User: The target is an immunity protein from the Klebsiella/Raoultella group, possibly just one domain of it, and the binder is a nanobody.

Target: MSDIELERFKTMLREESIDDLLTALAYKMPLHRLDPLIIRGRTEHITNSELIESFDRLYKAGILMTGENGQVVKGPKWVEPEFVKTEKYFPHPR

Starting design: QVQLVESGGGLVQAGGSLRLSCAASGSIYSPSFMGWYRQAPGKQRELVAAIIGGGYIGYADSVKGRFTLSRDNAKNTVYLQMNSLKPEDTAVYYCNVVGSGEYWGQGTQVTVSS

How does the nanobody sit?

Advisor: Every structure and outcome here is computed, not measured, and numbering runs sequentially along each chain. The nanobody lies mainly against the target helix spanning N48 to K60. Binder D61 hydrogen-bonds to target N48 and S49, while binder L47, F33 and I52 cover the middle of the helix. Binder Y37, N96, V98 and E102 gather around target K60. In CDR2, G54 meets target G70 and Y56 reaches target L31, H32 and D35.

User: What does G53S do to the binder?

Advisor: It is predicted to be very harmful. G53 in CDR2 only grazes target Y59, T66 and G70, and with serine no reliable pose emerges. The loop may have little room to adjust in this setting, so the starting design stays.

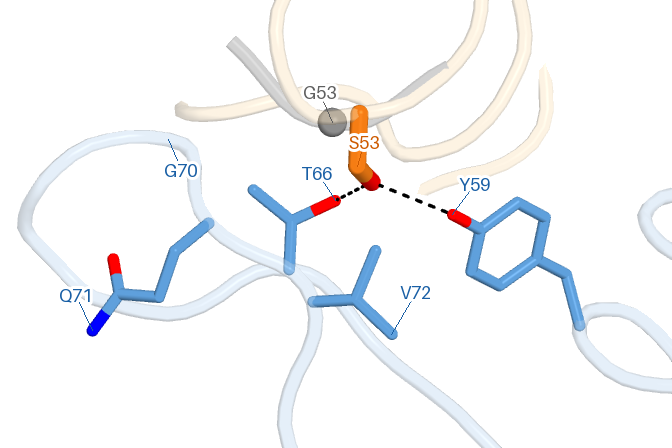
G53S near target Y59, T66 and G70, with the old side chain gray, the new one orange and target residues blue. Only one of the repeated predictions is pictured each time, with dashes for its possible hydrogen bonds; only those that persist from model to model count as bonds in the text.

User: And G54Q?

Advisor: This substitution is predicted to be helpful. Q54 keeps glycine's backbone hydrogen bond with target G70 and also packs against it, plausibly adding buried surface. Binder P31 gains contact with target T66, while binder S32 loses target Y59. This becomes the working design.

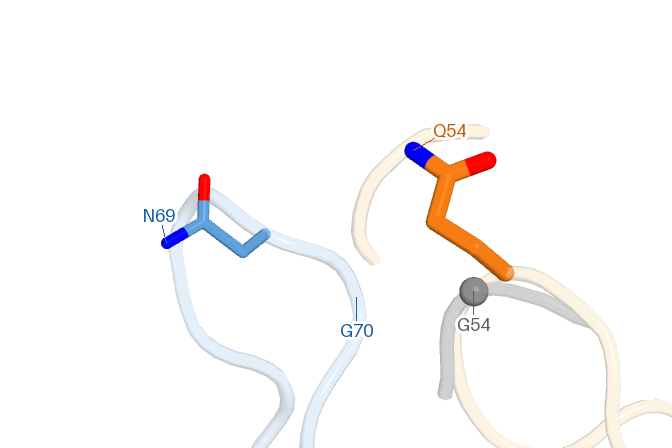
G54Q beside target N69 and G70.

User: What about F33Y in CDR1?

Advisor: The prediction is harmless, with no real gain. F33 packs against target F55, D56 and Y59. Tyrosine adds a hydrogen bond to D56 but gives up F55, apparently an even trade. F33 stays.

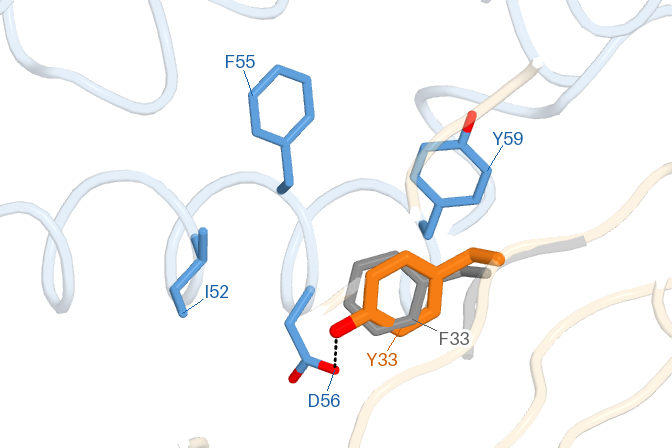
F33Y with target F55, D56 and Y59.

User: How does V98W fare in CDR3?

Advisor: It is predicted to be severely harmful. Valine rests on target Y59 and K60, whereas the tryptophan design cannot be placed with confidence. The double ring may be too bulky there.

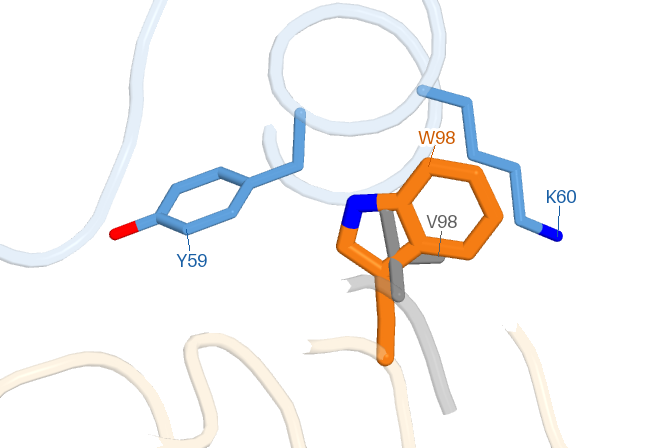
V98W beside target Y59 and K60.

User: And Y56Q/V98L?

Advisor: Together they are predicted to be harmful. Q56 still touches target L31 and hydrogen-bonds to its backbone, but loses tyrosine's packing and hydrogen bond with target D35. Binder I52 also loses L31. Since L98 keeps valine's contacts, position 56 is the likelier cause, though this pair cannot prove it.

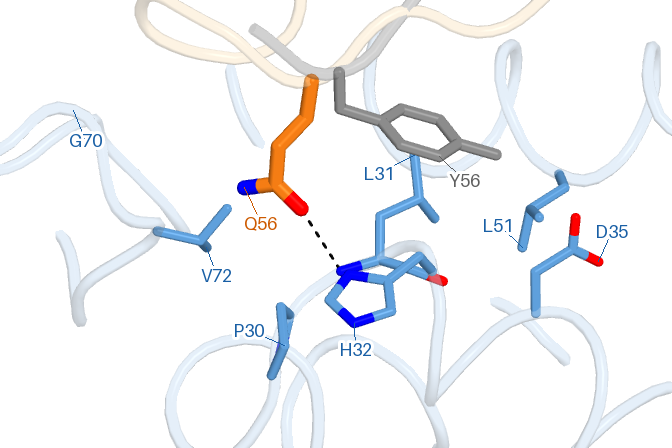
Y56Q near target L31, H32 and D35.

User: What happens with F33I/G53L?

Advisor: The pair is predicted to be very harmful, leaving no dependable pose. It removes the ring lying on target F55, D56 and Y59 and adds bulk near target T66 and G70. Either could be responsible.

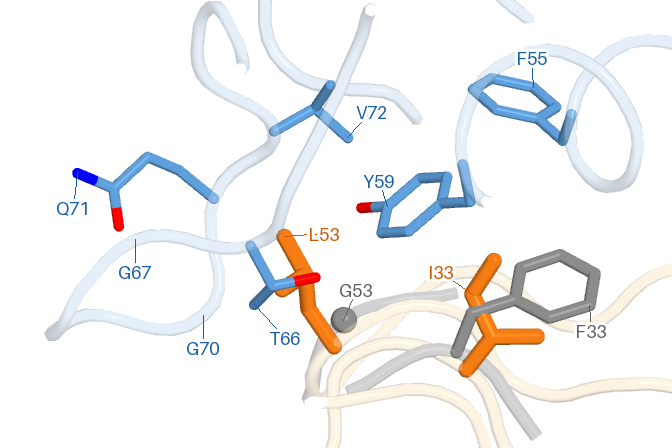
F33I/G53L laid onto the earlier design's pose, with target F55, Y59, T66 and G70.

User: What about Y59H/V98Y on the binder?

Advisor: That design is predicted to be harmful. Binder Y59 in CDR2 brushes target N48, S49 and I52, and histidine brushes only N48 and I52. Y98 still packs on target Y59 and K60, and binder D61 gains a hydrogen bond to target T47. These contacts do not explain the decline.

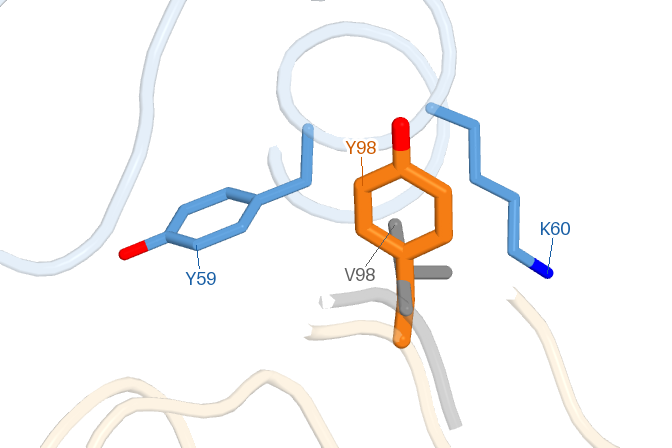
V98Y against target Y59 and K60.

User: And G55D/V98L?

Advisor: This combination is predicted to be helpful. G55 in CDR2 has no steady contact, while D55 lightly touches target H32, and binder Y56 now packs on H32 too. L98 keeps valine's partners, target Y59 and K60. Aspartate may suit the nearby histidine or settle the loop, but the pair alone cannot assign credit. The working design now carries G54Q/G55D/V98L.

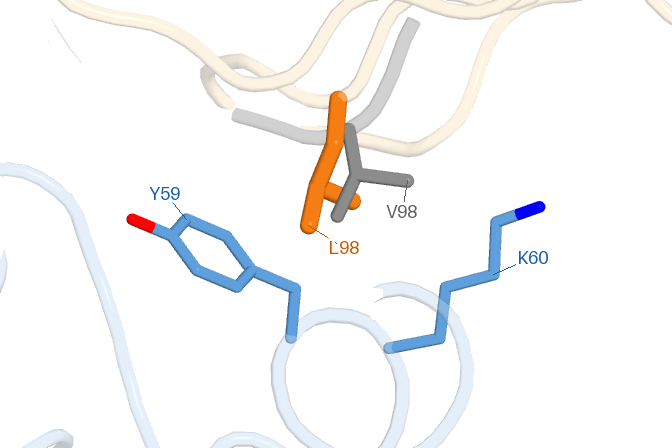
V98L against target Y59 and K60.

User: What does I52V/G53S do?

Advisor: It is predicted to be harmless, though no better. V52 keeps isoleucine's packing on target L31, F55 and Y59. S53 grazes glycine's neighbours plus target L31 and V72, and binder Y56 loses target H32. Serine is therefore tolerated in this setting, perhaps through the smaller valine or the earlier substitutions. Neither change is kept.

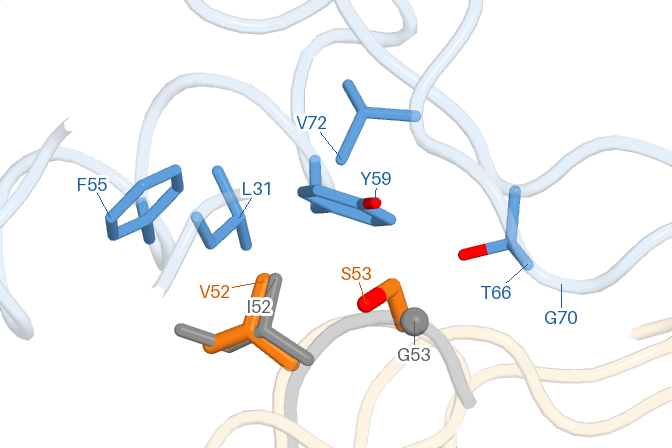
I52V/G53S near target L31, F55, Y59 and G70.

User: And E102D in CDR3?

Advisor: It is predicted to be neutral. The shorter acid still packs on target K60 but loses the salt bridge, while the backbone of binder G53 gains a hydrogen bond to target T66. The bridge seems dispensable, but E102 stays.

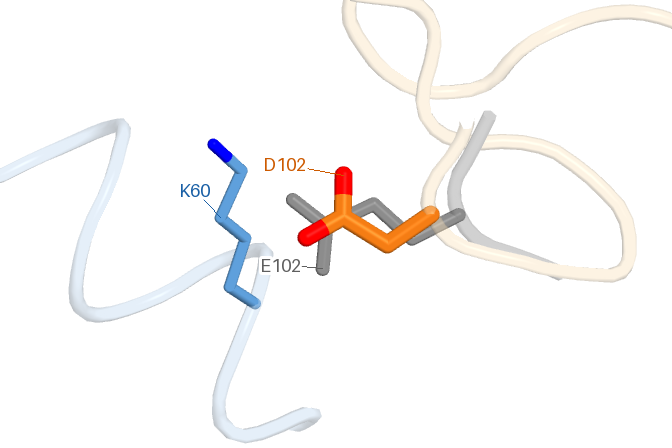
E102D beside target K60.

User: What if L98V restores the valine?

Advisor: The reversal is predicted to be harmless, changing little. Both side chains pack on target Y59 and K60. That points to G55D as the source of the earlier gain. The working design keeps L98.

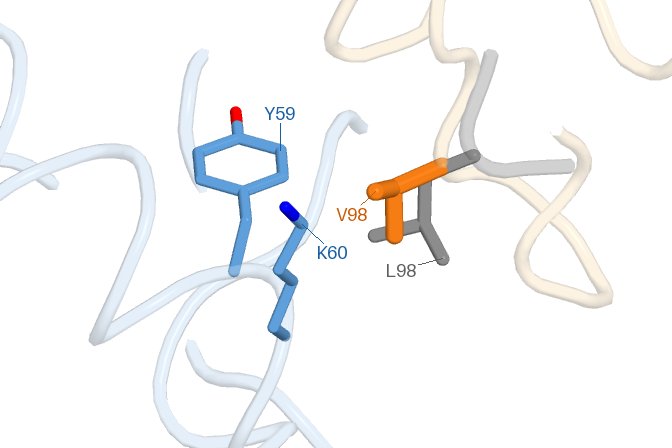
L98V against target Y59 and K60.

User: How about Y56T/Y59F?

Advisor: These substitutions are predicted to be harmful. T56 holds target L31 but no longer reaches H32 or D35, and binder I52 loses L31. F59 keeps tyrosine's faint contacts, so the lost ring at 56 is the likelier cause. New contacts from binder L47 to target D56 and binder K64 to target N48 do not appear to compensate.

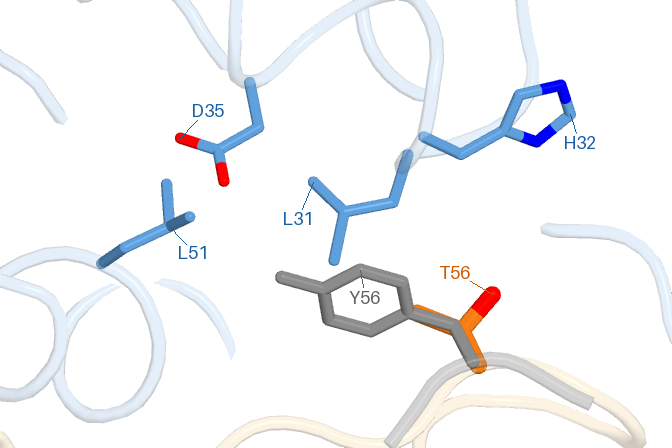
Y56T near target L31, H32 and D35.

User: And Y59P/L98I?

Advisor: The predicted effect is very harmful. I98 keeps leucine's contacts and P59 still grazes target N48 and I52, but binder Y56 loses target L31, H32 and D35. Binder D55 and I57 instead pack on target L31 and I52, respectively. Proline may distort the backbone leading out of CDR2, although it is not tested alone.

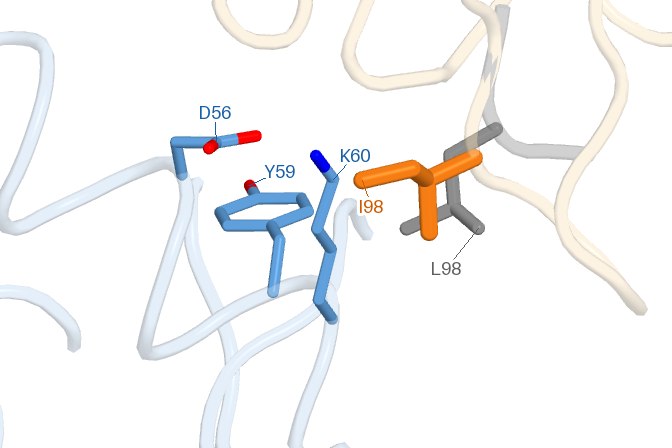
L98I near target D56, Y59 and K60.

User: What does Y56R do?

Advisor: On its own, it is predicted to be strongly harmful. Arginine keeps target L31 and forms a salt bridge with D35, but loses tyrosine's packing on H32 and D35. A complementary charge seems a poor replacement for a flat ring with a hydroxyl.

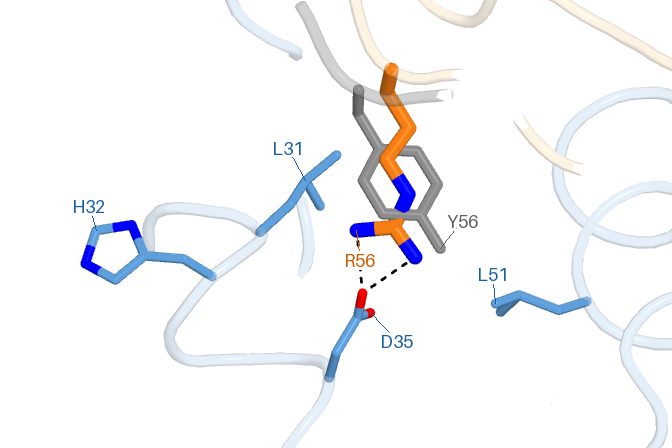
Y56R with target L31, H32 and D35.

User: And Y56D/Y59F?

Advisor: This design is predicted to be very harmful, with no trustworthy pose. Y59F also appears in the milder decline with T56, which implicates the aspartate. It removes the ring and may repel target D35.

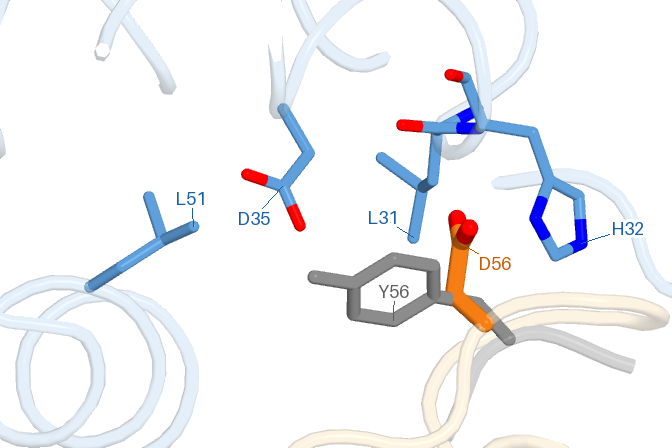
Y56D laid onto the earlier design's pose, near target L31, H32 and D35.

User: What about F33D/Y56E?

Advisor: The two are predicted to be severely harmful, and the pose shifts. D33 leaves target F55, D56 and Y59 to hydrogen-bond with T66. E56 keeps target L31 and bonds to the H32 backbone, but loses D35. Binder Y37, L47 and I52 lose target K60, E53 and Y59, respectively. Both substitutions swap a ring for an acid near a target aspartate, so either may contribute.

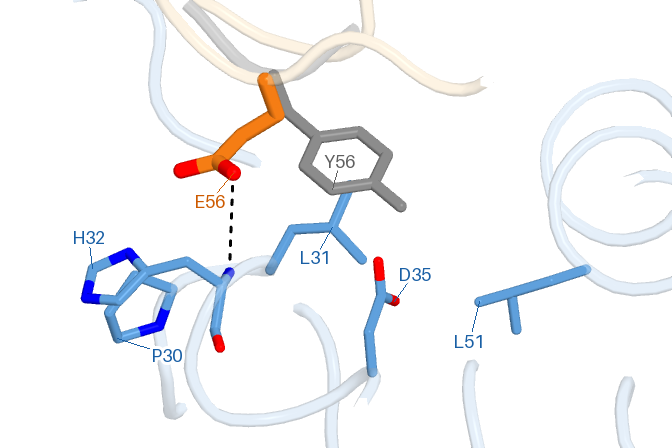
Y56E near target L31, H32 and D35.

User: And I52L/D55L?

Advisor: That pair is predicted to be very harmful. L52 keeps target F55 and Y59 but loses L31, and L55 drops aspartate's touch on H32. Binder F33 loses target F55, Y56 loses H32, and Q54 loses its backbone bond to G70, although binder G53 gains one to T66. CDR2 seems to sit differently, with neither substitution singled out.

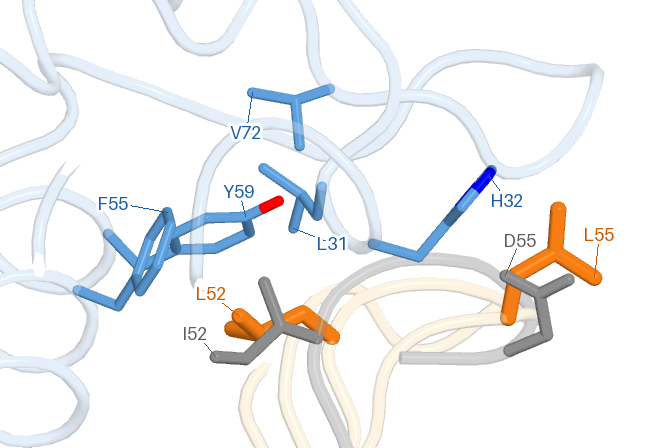
I52L/D55L near target L31, H32, F55 and Y59.

User: Which design comes out best, and what does this target want?

Advisor: The best carries G54Q/G55D/V98L. It is predicted to be far better than the start, with moderate confidence in its interface.

Final design: QVQLVESGGGLVQAGGSLRLSCAASGSIYSPSFMGWYRQAPGKQRELVAAIIGQDYIGYADSVKGRFTLSRDNAKNTVYLQMNSLKPEDTAVYYCNVLGSGEYWGQGTQVTVSS

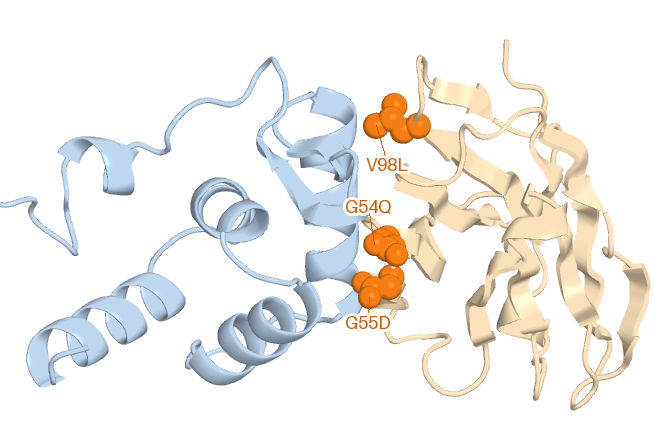
The final complex, with the target pale blue, the binder pale orange and side chains that differ from the start as orange spheres.

The predictions favor tyrosine at binder 56, packing on target L31 and H32 and hydrogen-bonding to D35. Beside it, they favor glutamine at 54 against target G70 and aspartate at 55 near H32. The patch around target F55 and Y59 suits an aromatic ring at binder 33 and isoleucine at 52, or valine when paired with S53. Glycine is the safer choice at 53.

Around target K60, valine or leucine suits binder 98, and either acid serves at 102. Binder Y37, L47, D61 and N96 also carry the modelled interface, but are never varied.

The predictions argue against replacing Y56, especially with a charged residue, and against tryptophan at 98. With less certainty, because they appear only in pairs, they also disfavor a non-aromatic residue at 33, leucine at 52, 53 or 55, histidine or proline at 59, and tyrosine at 98.